# Side-chain changes in a minibinder against a Clostridiaceae eL8-family protein

This site poses a mixed chemical problem: exposed leucine, alanine and phenylalanine side chains lie among several arginines, so a binder meets nonpolar surface and positive charge side by side. The target was a ribosomal protein eL8/eL30/eS12/Gadd45 domain-containing protein from a Clostridiaceae bacterium, possibly a single domain of it.

Target sequence: MNRQTRTISKTPMPGADPLAVYRLLGLARRAGRVISGTEAVHKAIRQHQARLVILAEDAAERTIRQVQQAAENSHVPVAVFGDKQQIGHWTGTMNRAVIAVVDTHFALRLQELAGQVAAVRQEA

Starting 73-residue minibinder: MSRRERKRAFSPLLEYYGFDPGSAFSFIENILRSPDGERYIRVFLREARRILPPDEYREFERALRALYREVRR

Predicted structure:
């Protein structure tokens, strides 16, 4: 189970730090660039607004398959990262299995950071 | 304010979000150029106030507002 961390200290942790991903998600949400919830994300994908989809690692397998399929059909990248509790917390909501980022600059950086975290965990 | 000075002013905050110094400036510049630039200013300033000591906040604010004036032209 991932621990929730709420620090406002001057502790920058670039690179493979999961906290950096959550912090940037929080910023993207406060900037109005995050859509959450499976149906809303499917809509954002179909309307070509989604630039990145983030799936919680503990999302139900059917949810993962359905969202990955929809994203692939529209050529939207998918990152599997974090857990529902942490994603919900950092985006100011309850547990969220699926979110979409609708700004290319946030999406690109989130994809890079989440990929770095995944690489460290999976020894990729 | 020079580009180098603004780059330095942005780094303390953006490193909190996992940016290297070079990518931090590009990120801010490009997002301020978007139609919602003024909203992004409010978001960035609120984050900077929460995270940075007062002197770094003032430098961040000065740099951010100067950049926004530049990209709006």
């Amino acid at each position: 189970m991932n621990r929730q961390t709420r620090t406002i200290s001057k502790t920058p942790m670039p690179g493979a730090d999961p906290l950096a991903v959550y912090r940037l998600l929080g910023l993207a949400r406060r900037a109005g660039r995050v859509i959450s919830g499976t149906e809303a994300v499917h809509k954002a994908i179909r309307q070509h607004q989604a630039r990145l989809v983030i799936l919680a690692e503990d999302a139900a397998e059917r949810t993962i398959r359905q969202v990955q399929q929809a994203a692939e059909n529209s050529h939207v990248p998918v990152a599997v990262f974090g857990d529902k509790q942490q994603i919900g917390h950092w985006t100011g909501t309850m547990n969220r299995a699926v979110i979409a980022v609708v700004d290319t600059h946030f999406a690109l950086r989130l994809q890079e950071l989440a990929g770095q975290v995944a690489a460290v965990r999976q020894e990729a | 304010m020079s580009r180098r000075e603004r780059k330095r002013a942005f780094s303390p905050l953006l490193e909190y979000y996992g940016f290297d110094p070079g990518s931090a400036f590009s990120f801010i510049e490009n997002i301020l150029r978007s139609p919602d630039g003024e909203r992004y200013i409010r978001v960035f300033l609120r984050e900077a106030r929460r995270i940075l000591p007062p002197d770094e906040y003032r430098e961040f604010e000065r740099a951010l507002r100067a950049l926004y004036r530049e990209v709006r032209r």

All structures, and every gain, loss or tie described here, were computed rather than measured. Target residues are identified as such, and all others belong to the binder.

## Glu15Lys + Tyr17Ser + Phe44His + Arg50Lys

This design ranked far worse than the start and could not be placed reliably on the target. Tyr17 in helix 1 had rested against target Arg23, Leu24 and Leu27, and Phe44 in helix 3 against target Leu27. Losing that nonpolar cover is a plausible cause, although no change was isolated.

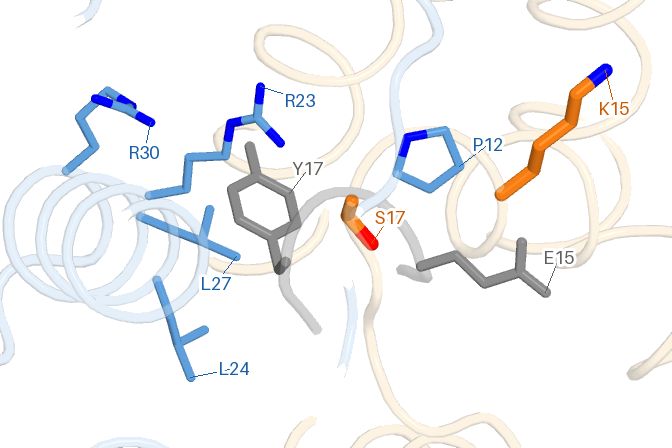
Tyr17Ser and Glu15Lys overlaid on the earlier pose near target Arg23, Leu24 and Leu27, with old side chains gray, new ones orange and target residues blue. In every panel, a dashed line is a polar contact in that particular model; the discussion ignores those that don't recur across predictions.

## Phe27Val

Phe27Val, in helix 2, came out behind in the prediction. Valine still touched target His105 and Phe106, but the binder shifted, gaining some contacts while losing others, including the Asp36 salt bridge to target Arg33. The larger ring may have set how the binder sat.

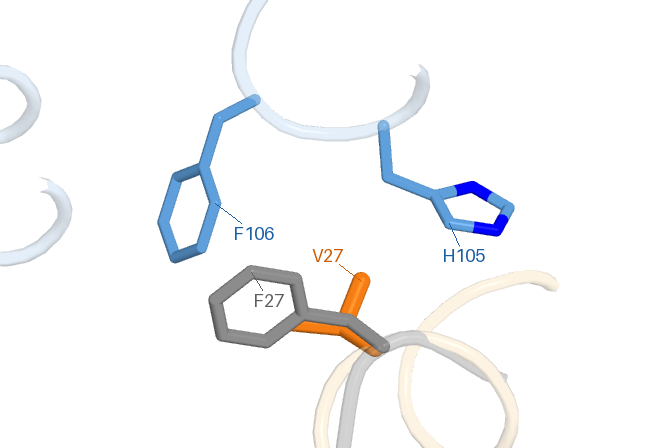
Phe27Val beside target His105 and Phe106, with the old binder overlaid on the new pose.

## Tyr16Ala

With Tyr16Ala in helix 1, the design ranked worse. The backbone hydrogen bond to target Arg23 survived, but the side chain's packing and hydrogen bond to it disappeared. Aromatic rings can lie along arginine, an interaction that a methyl group probably could not replace.

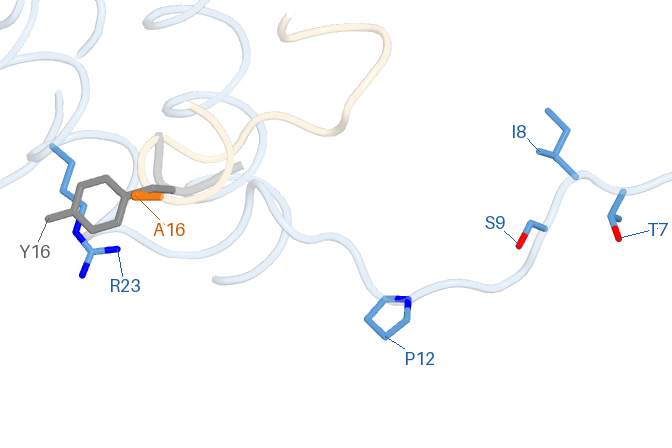
Tyr16Ala near target Pro12 and Arg23.

## Leu14Met

Leu14Met came out ahead in the prediction and was carried forward. Neither residue at this helix 1 position made a steady target contact. Elsewhere, Asn30 gained a backbone hydrogen bond to target His105, but the contacts do not clearly explain the improvement.

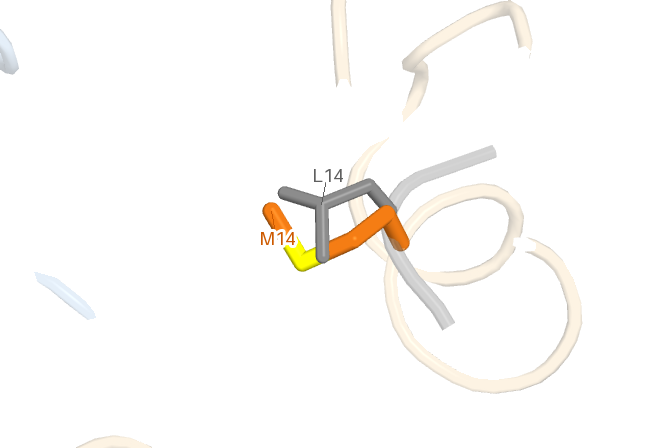
Leu14Met, with no target residue close enough to draw.

## Phe27Leu + Asp36Val + Arg39Tyr + Glu47Ser

Against the best design so far, now carrying Met14, this combination ranked far worse and gave no dependable pose. It removed the ring at position 27 and both carboxylates that had formed salt bridges, Asp36 with target Arg33 and Glu47 with target Arg30. Any of these losses could have contributed.

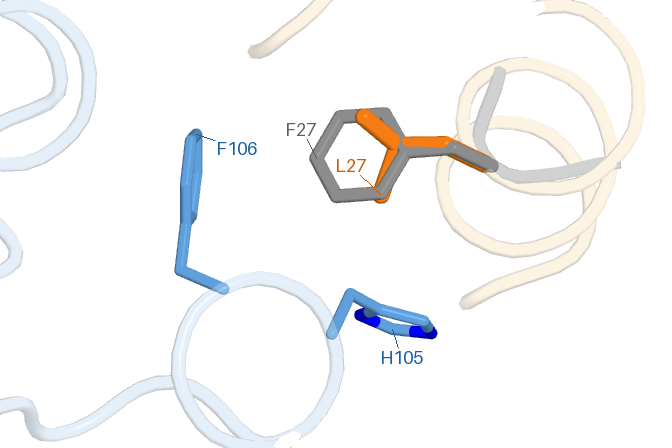
Phe27Leu overlaid on the earlier pose beside target His105 and Phe106.

## Tyr16Ile + Phe19Tyr + Arg39Ala + Arg50Tyr

These changes came out far behind in the prediction. Ile16 only grazed target Arg23, while Tyr19 preserved the packing against target Leu24 and Arg109. Removing two binder arginines from positively charged surroundings did not rescue the design. Loss of the Tyr16 ring is a suspect, given Tyr16Ala, but its share is unknown.

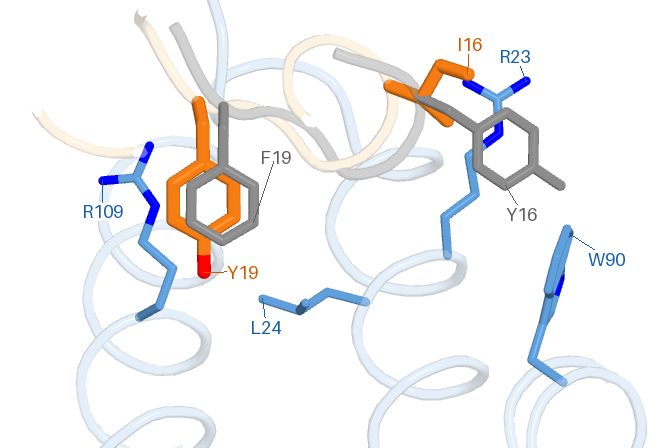
Phe19Tyr and Tyr16Ile with target Arg23, Leu24, Trp90 and Arg109.

## Phe19Asp

Phe19Asp, in the loop after helix 1, ranked far worse. Packing against target Leu24 and Arg109 gave way to a salt bridge with that arginine, and Gly18 exchanged its backbone hydrogen bond to target Arg109 for one to target Gly15. Charge pairing apparently could not repay the loss of nonpolar contact.

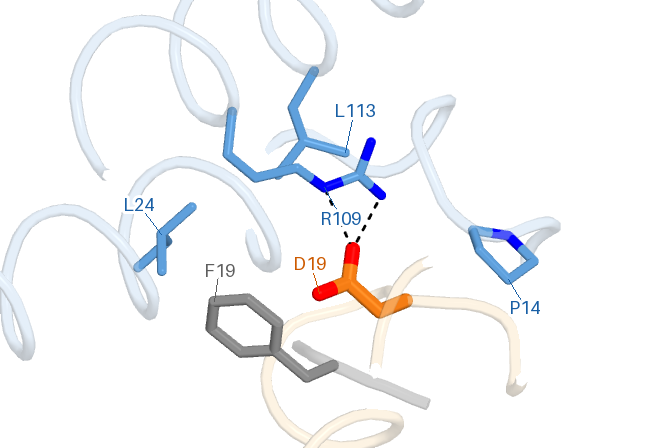
Phe19Asp among target Pro14, Leu24, Arg109 and Leu113.

## Ile31Val

Ile31Val, in helix 2, left the ranking about level and was not kept. Isoleucine had reached target His105 and Phe106, whereas the shorter valine reached only the histidine. The missing carbon seemed to matter little.

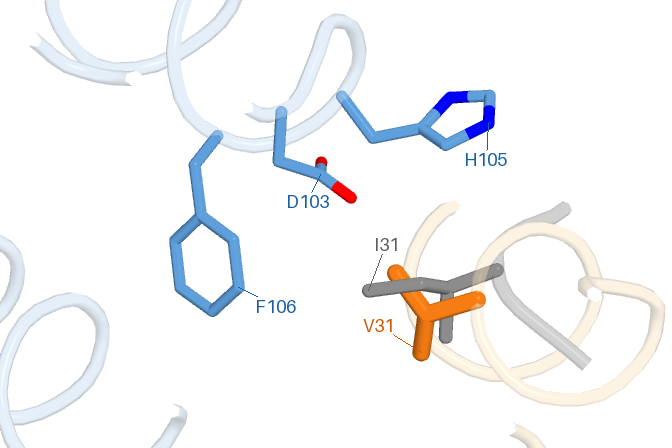
Ile31Val near target Asp103, His105 and Phe106.

## Tyr17Glu

The prediction put Tyr17Glu far behind. Glutamate kept contact with target Leu27 but lost target Arg23 and Leu24, and formed no salt bridge. Despite the nearby arginines, this position appeared to need a broad side chain that could cover the leucines.

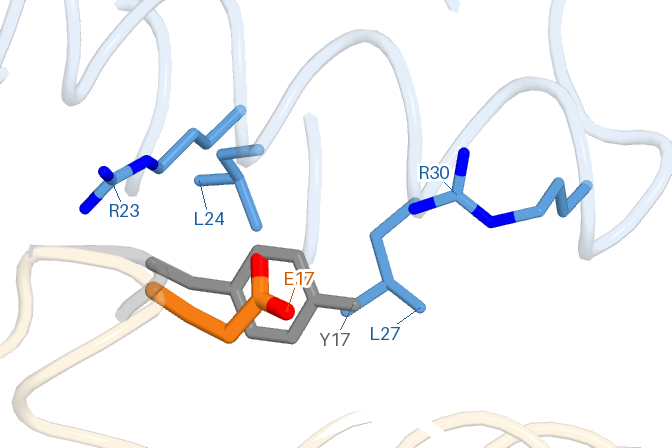
Tyr17Glu with target Arg23, Leu24, Leu27 and Arg30.

## Glu47Asp

Glu47Asp, in helix 3, roughly tied with the best design so far and was not adopted. Aspartate lost glutamate's packing against target Leu27 and Arg30 but retained the salt bridge to the latter, suggesting that charge mattered more here than length.

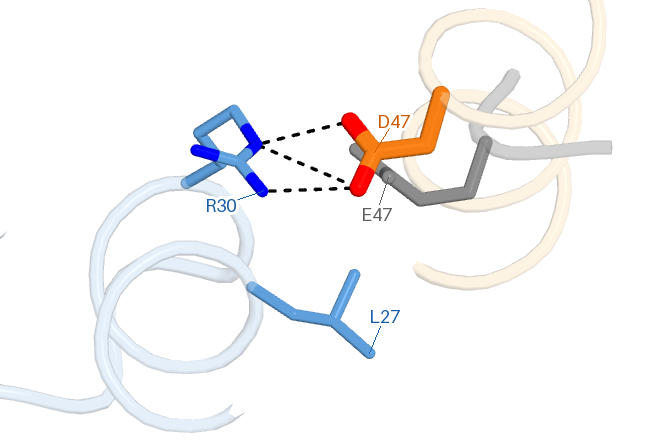
Glu47Asp beside target Leu27 and Arg30.

## Tyr16Lys + Phe27Glu + Ile31Trp + Arg50Leu

Together, these changes ranked far worse, leaving the binder's placement uncertain. Lysine replaced the ring beside the positively charged target Arg23, while glutamate and bulky tryptophan replaced the pair that had covered target His105 and Phe106. Repulsion, lost packing and crowding are all possible explanations.

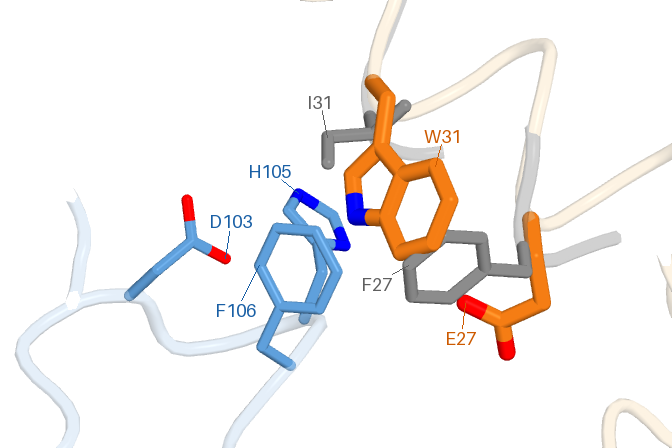
Ile31Trp and Phe27Glu with target Asp103, His105 and Phe106.

## Ile31Leu

Ile31Leu ranked better and joined Met14 in the best design so far. Leucine touched target His105 and Phe106 as isoleucine had, while Asn30 traded its backbone hydrogen bond to that histidine for packing. Leucine's different branching may have fitted better, though its unchanged partners leave this unproven.

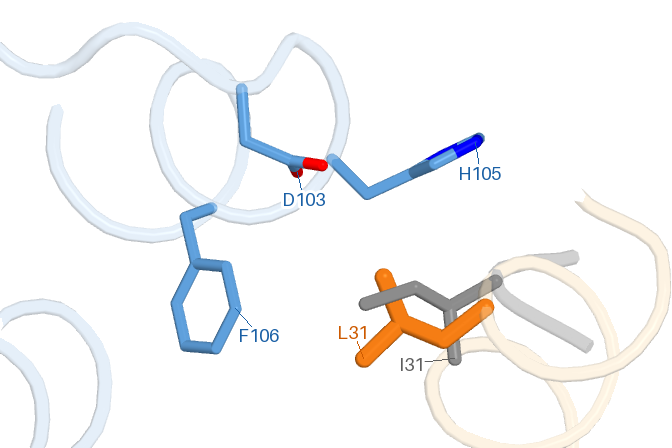
Ile31Leu near target Asp103, His105 and Phe106.

## Arg39His + Tyr40Phe + Arg50Glu + Ile51Leu

This set of helix 3 changes came out ahead in the prediction, and all four were kept. His39 preserved the hydrogen bond to the backbone of target Ala31 without holding an arginine near target Arg33. Glu50 removed a like charge near target Arg30, although neither it nor Leu51 made steady target contact. Phe40 gave up hydrogen bonds to target Arg33 and Asp103 and only brushed the surface. Reduced repulsion is a reasonable inference, but no single change can be credited.

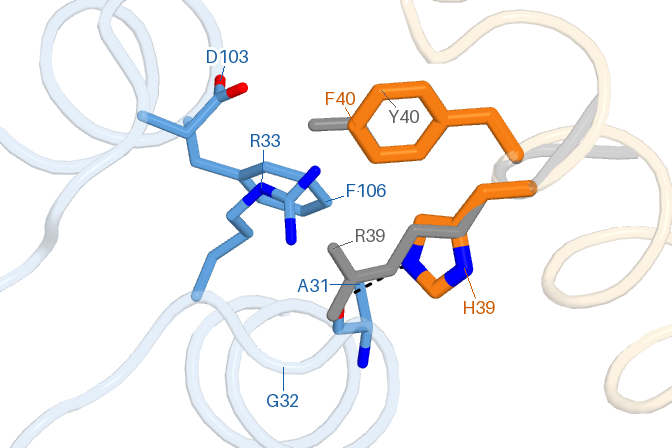
Tyr40Phe and Arg39His with target Ala31, Arg33, Asp103 and Phe106.

## Leu31Tyr + Asp36Asn + Val43Ala + Glu47Gln

The resulting design ranked far worse. Tyr31 added hydrogen bonds to target Arg33 and Asp103, and Ala43 still touched target Ala31. Asn36, in a loop, and Gln47 stayed against target Arg33 and Arg30, respectively, but as neutral amides formed no salt bridges. Losing both charge pairs may have outweighed the new bonds, although the effects were not separated.

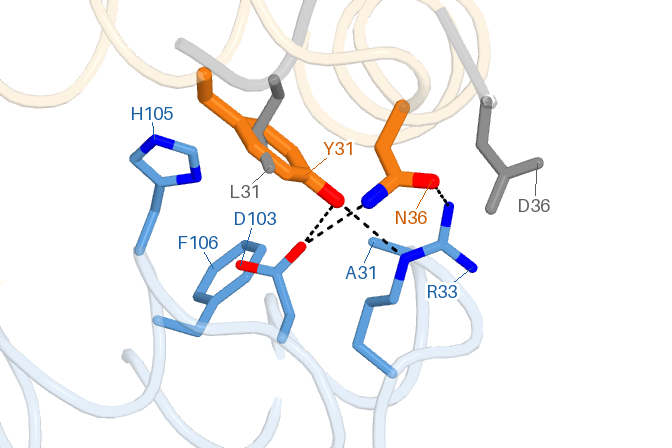
Leu31Tyr and Asp36Asn with target Arg33, Asp103, His105 and Phe106.

## Ser23Gln + Asn30Gly + Arg33Ala + Glu50Ala

These binder changes made little difference to the ranking and were not retained. In helix 2, Gln23 gained a hydrogen bond to target Arg109, while Gly30 lost most contact with target His105. Positions 33 and 50 had no steady target partner before or after. The effects may have cancelled, or each may have been small.

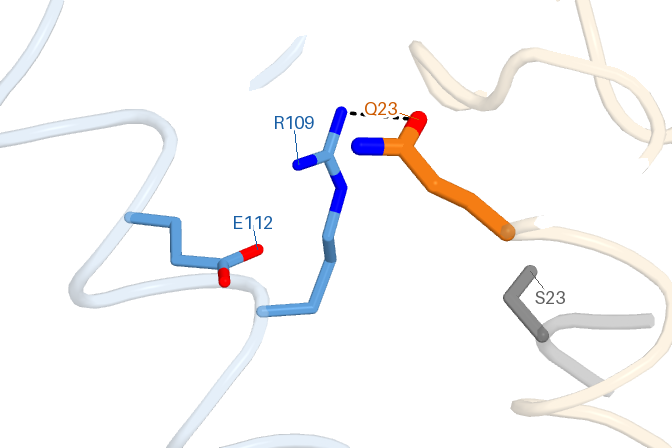
Ser23Gln near target Arg109 and Glu112.

## Phe27Met

Phe27Met came out far behind in the prediction. Methionine still met target His105 and Phe106, but the binder moved: Leu31 lost target His105, and Asp36 lost its salt bridge to target Arg33. As with valine, nonpolar character alone seemed a poor substitute for a flat, rigid ring.

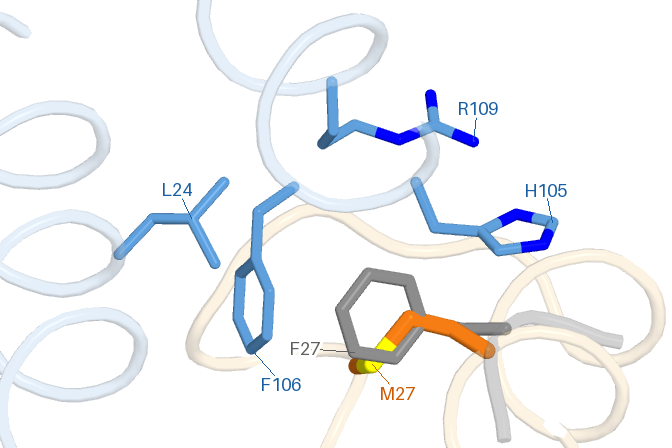
Phe27Met among target Leu24, His105, Phe106 and Arg109.

## Tyr17Trp + Gly18Arg + Phe40Ile + Val43Ile

This design ranked far worse, with no trustworthy pose. Gly18 had made a backbone hydrogen bond to target Arg109, so arginine there could have strained the loop or added repulsion. Larger residues at positions 17 and 43 might also have crowded target Leu24 and Ala31, but the cause remained unresolved.

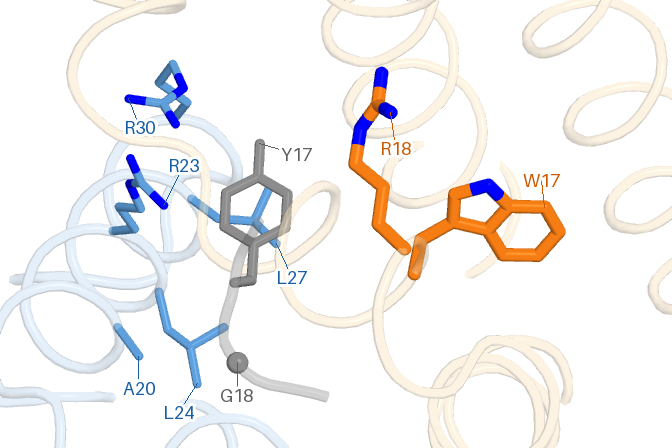
Tyr17Trp and Gly18Arg overlaid on the earlier pose near target Ala20, Arg23, Leu24 and Leu27.

## The final design and what the predictions favored

The best design overall carried Leu14Met + Ile31Leu + Arg39His + Tyr40Phe + Arg50Glu + Ile51Leu. It ranked far better than the start and had a confidently predicted interface.

Final sequence: MSRRERKRAFSPLMEYYGFDPGSAFSFIENLLRSPDGEHFIRVFLREARELLPPDEYREFERALRALYREVRR

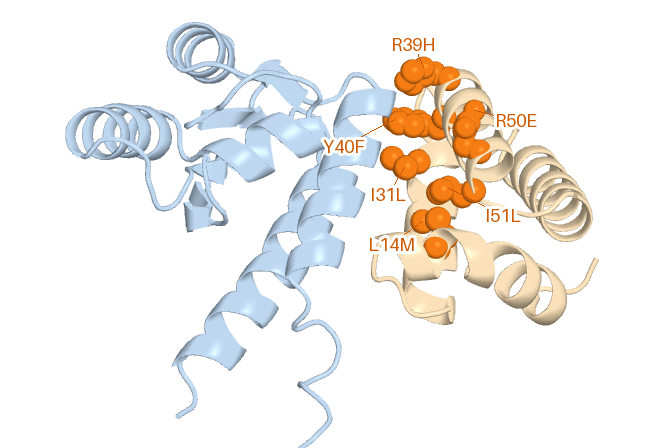
The final complex, with the target pale blue, the binder pale orange and side chains that differ from the start as orange spheres.

The predictions favored aromatic rings at four binder positions: Tyr16 against target Arg23, Tyr17 across target Arg23, Leu24 and Leu27, Phe19 against target Leu24 and Arg109, and Phe27 against target His105 and Phe106. Leucine was the preferred neighbor at position 31, and methionine helped at position 14 without steady target contact. Gly18 and Val43 also contacted the target but were never changed alone.

Around this core, the predictions favored acidic residues at positions 36 and 47, facing target Arg33 and Arg30, and less positive charge at positions 39 and 50, although that evidence came mostly from combined changes. They argued against shrinking the rings, replacing Phe27 with a nonaromatic side chain, or trading a ring for an acid merely because a target arginine lay nearby.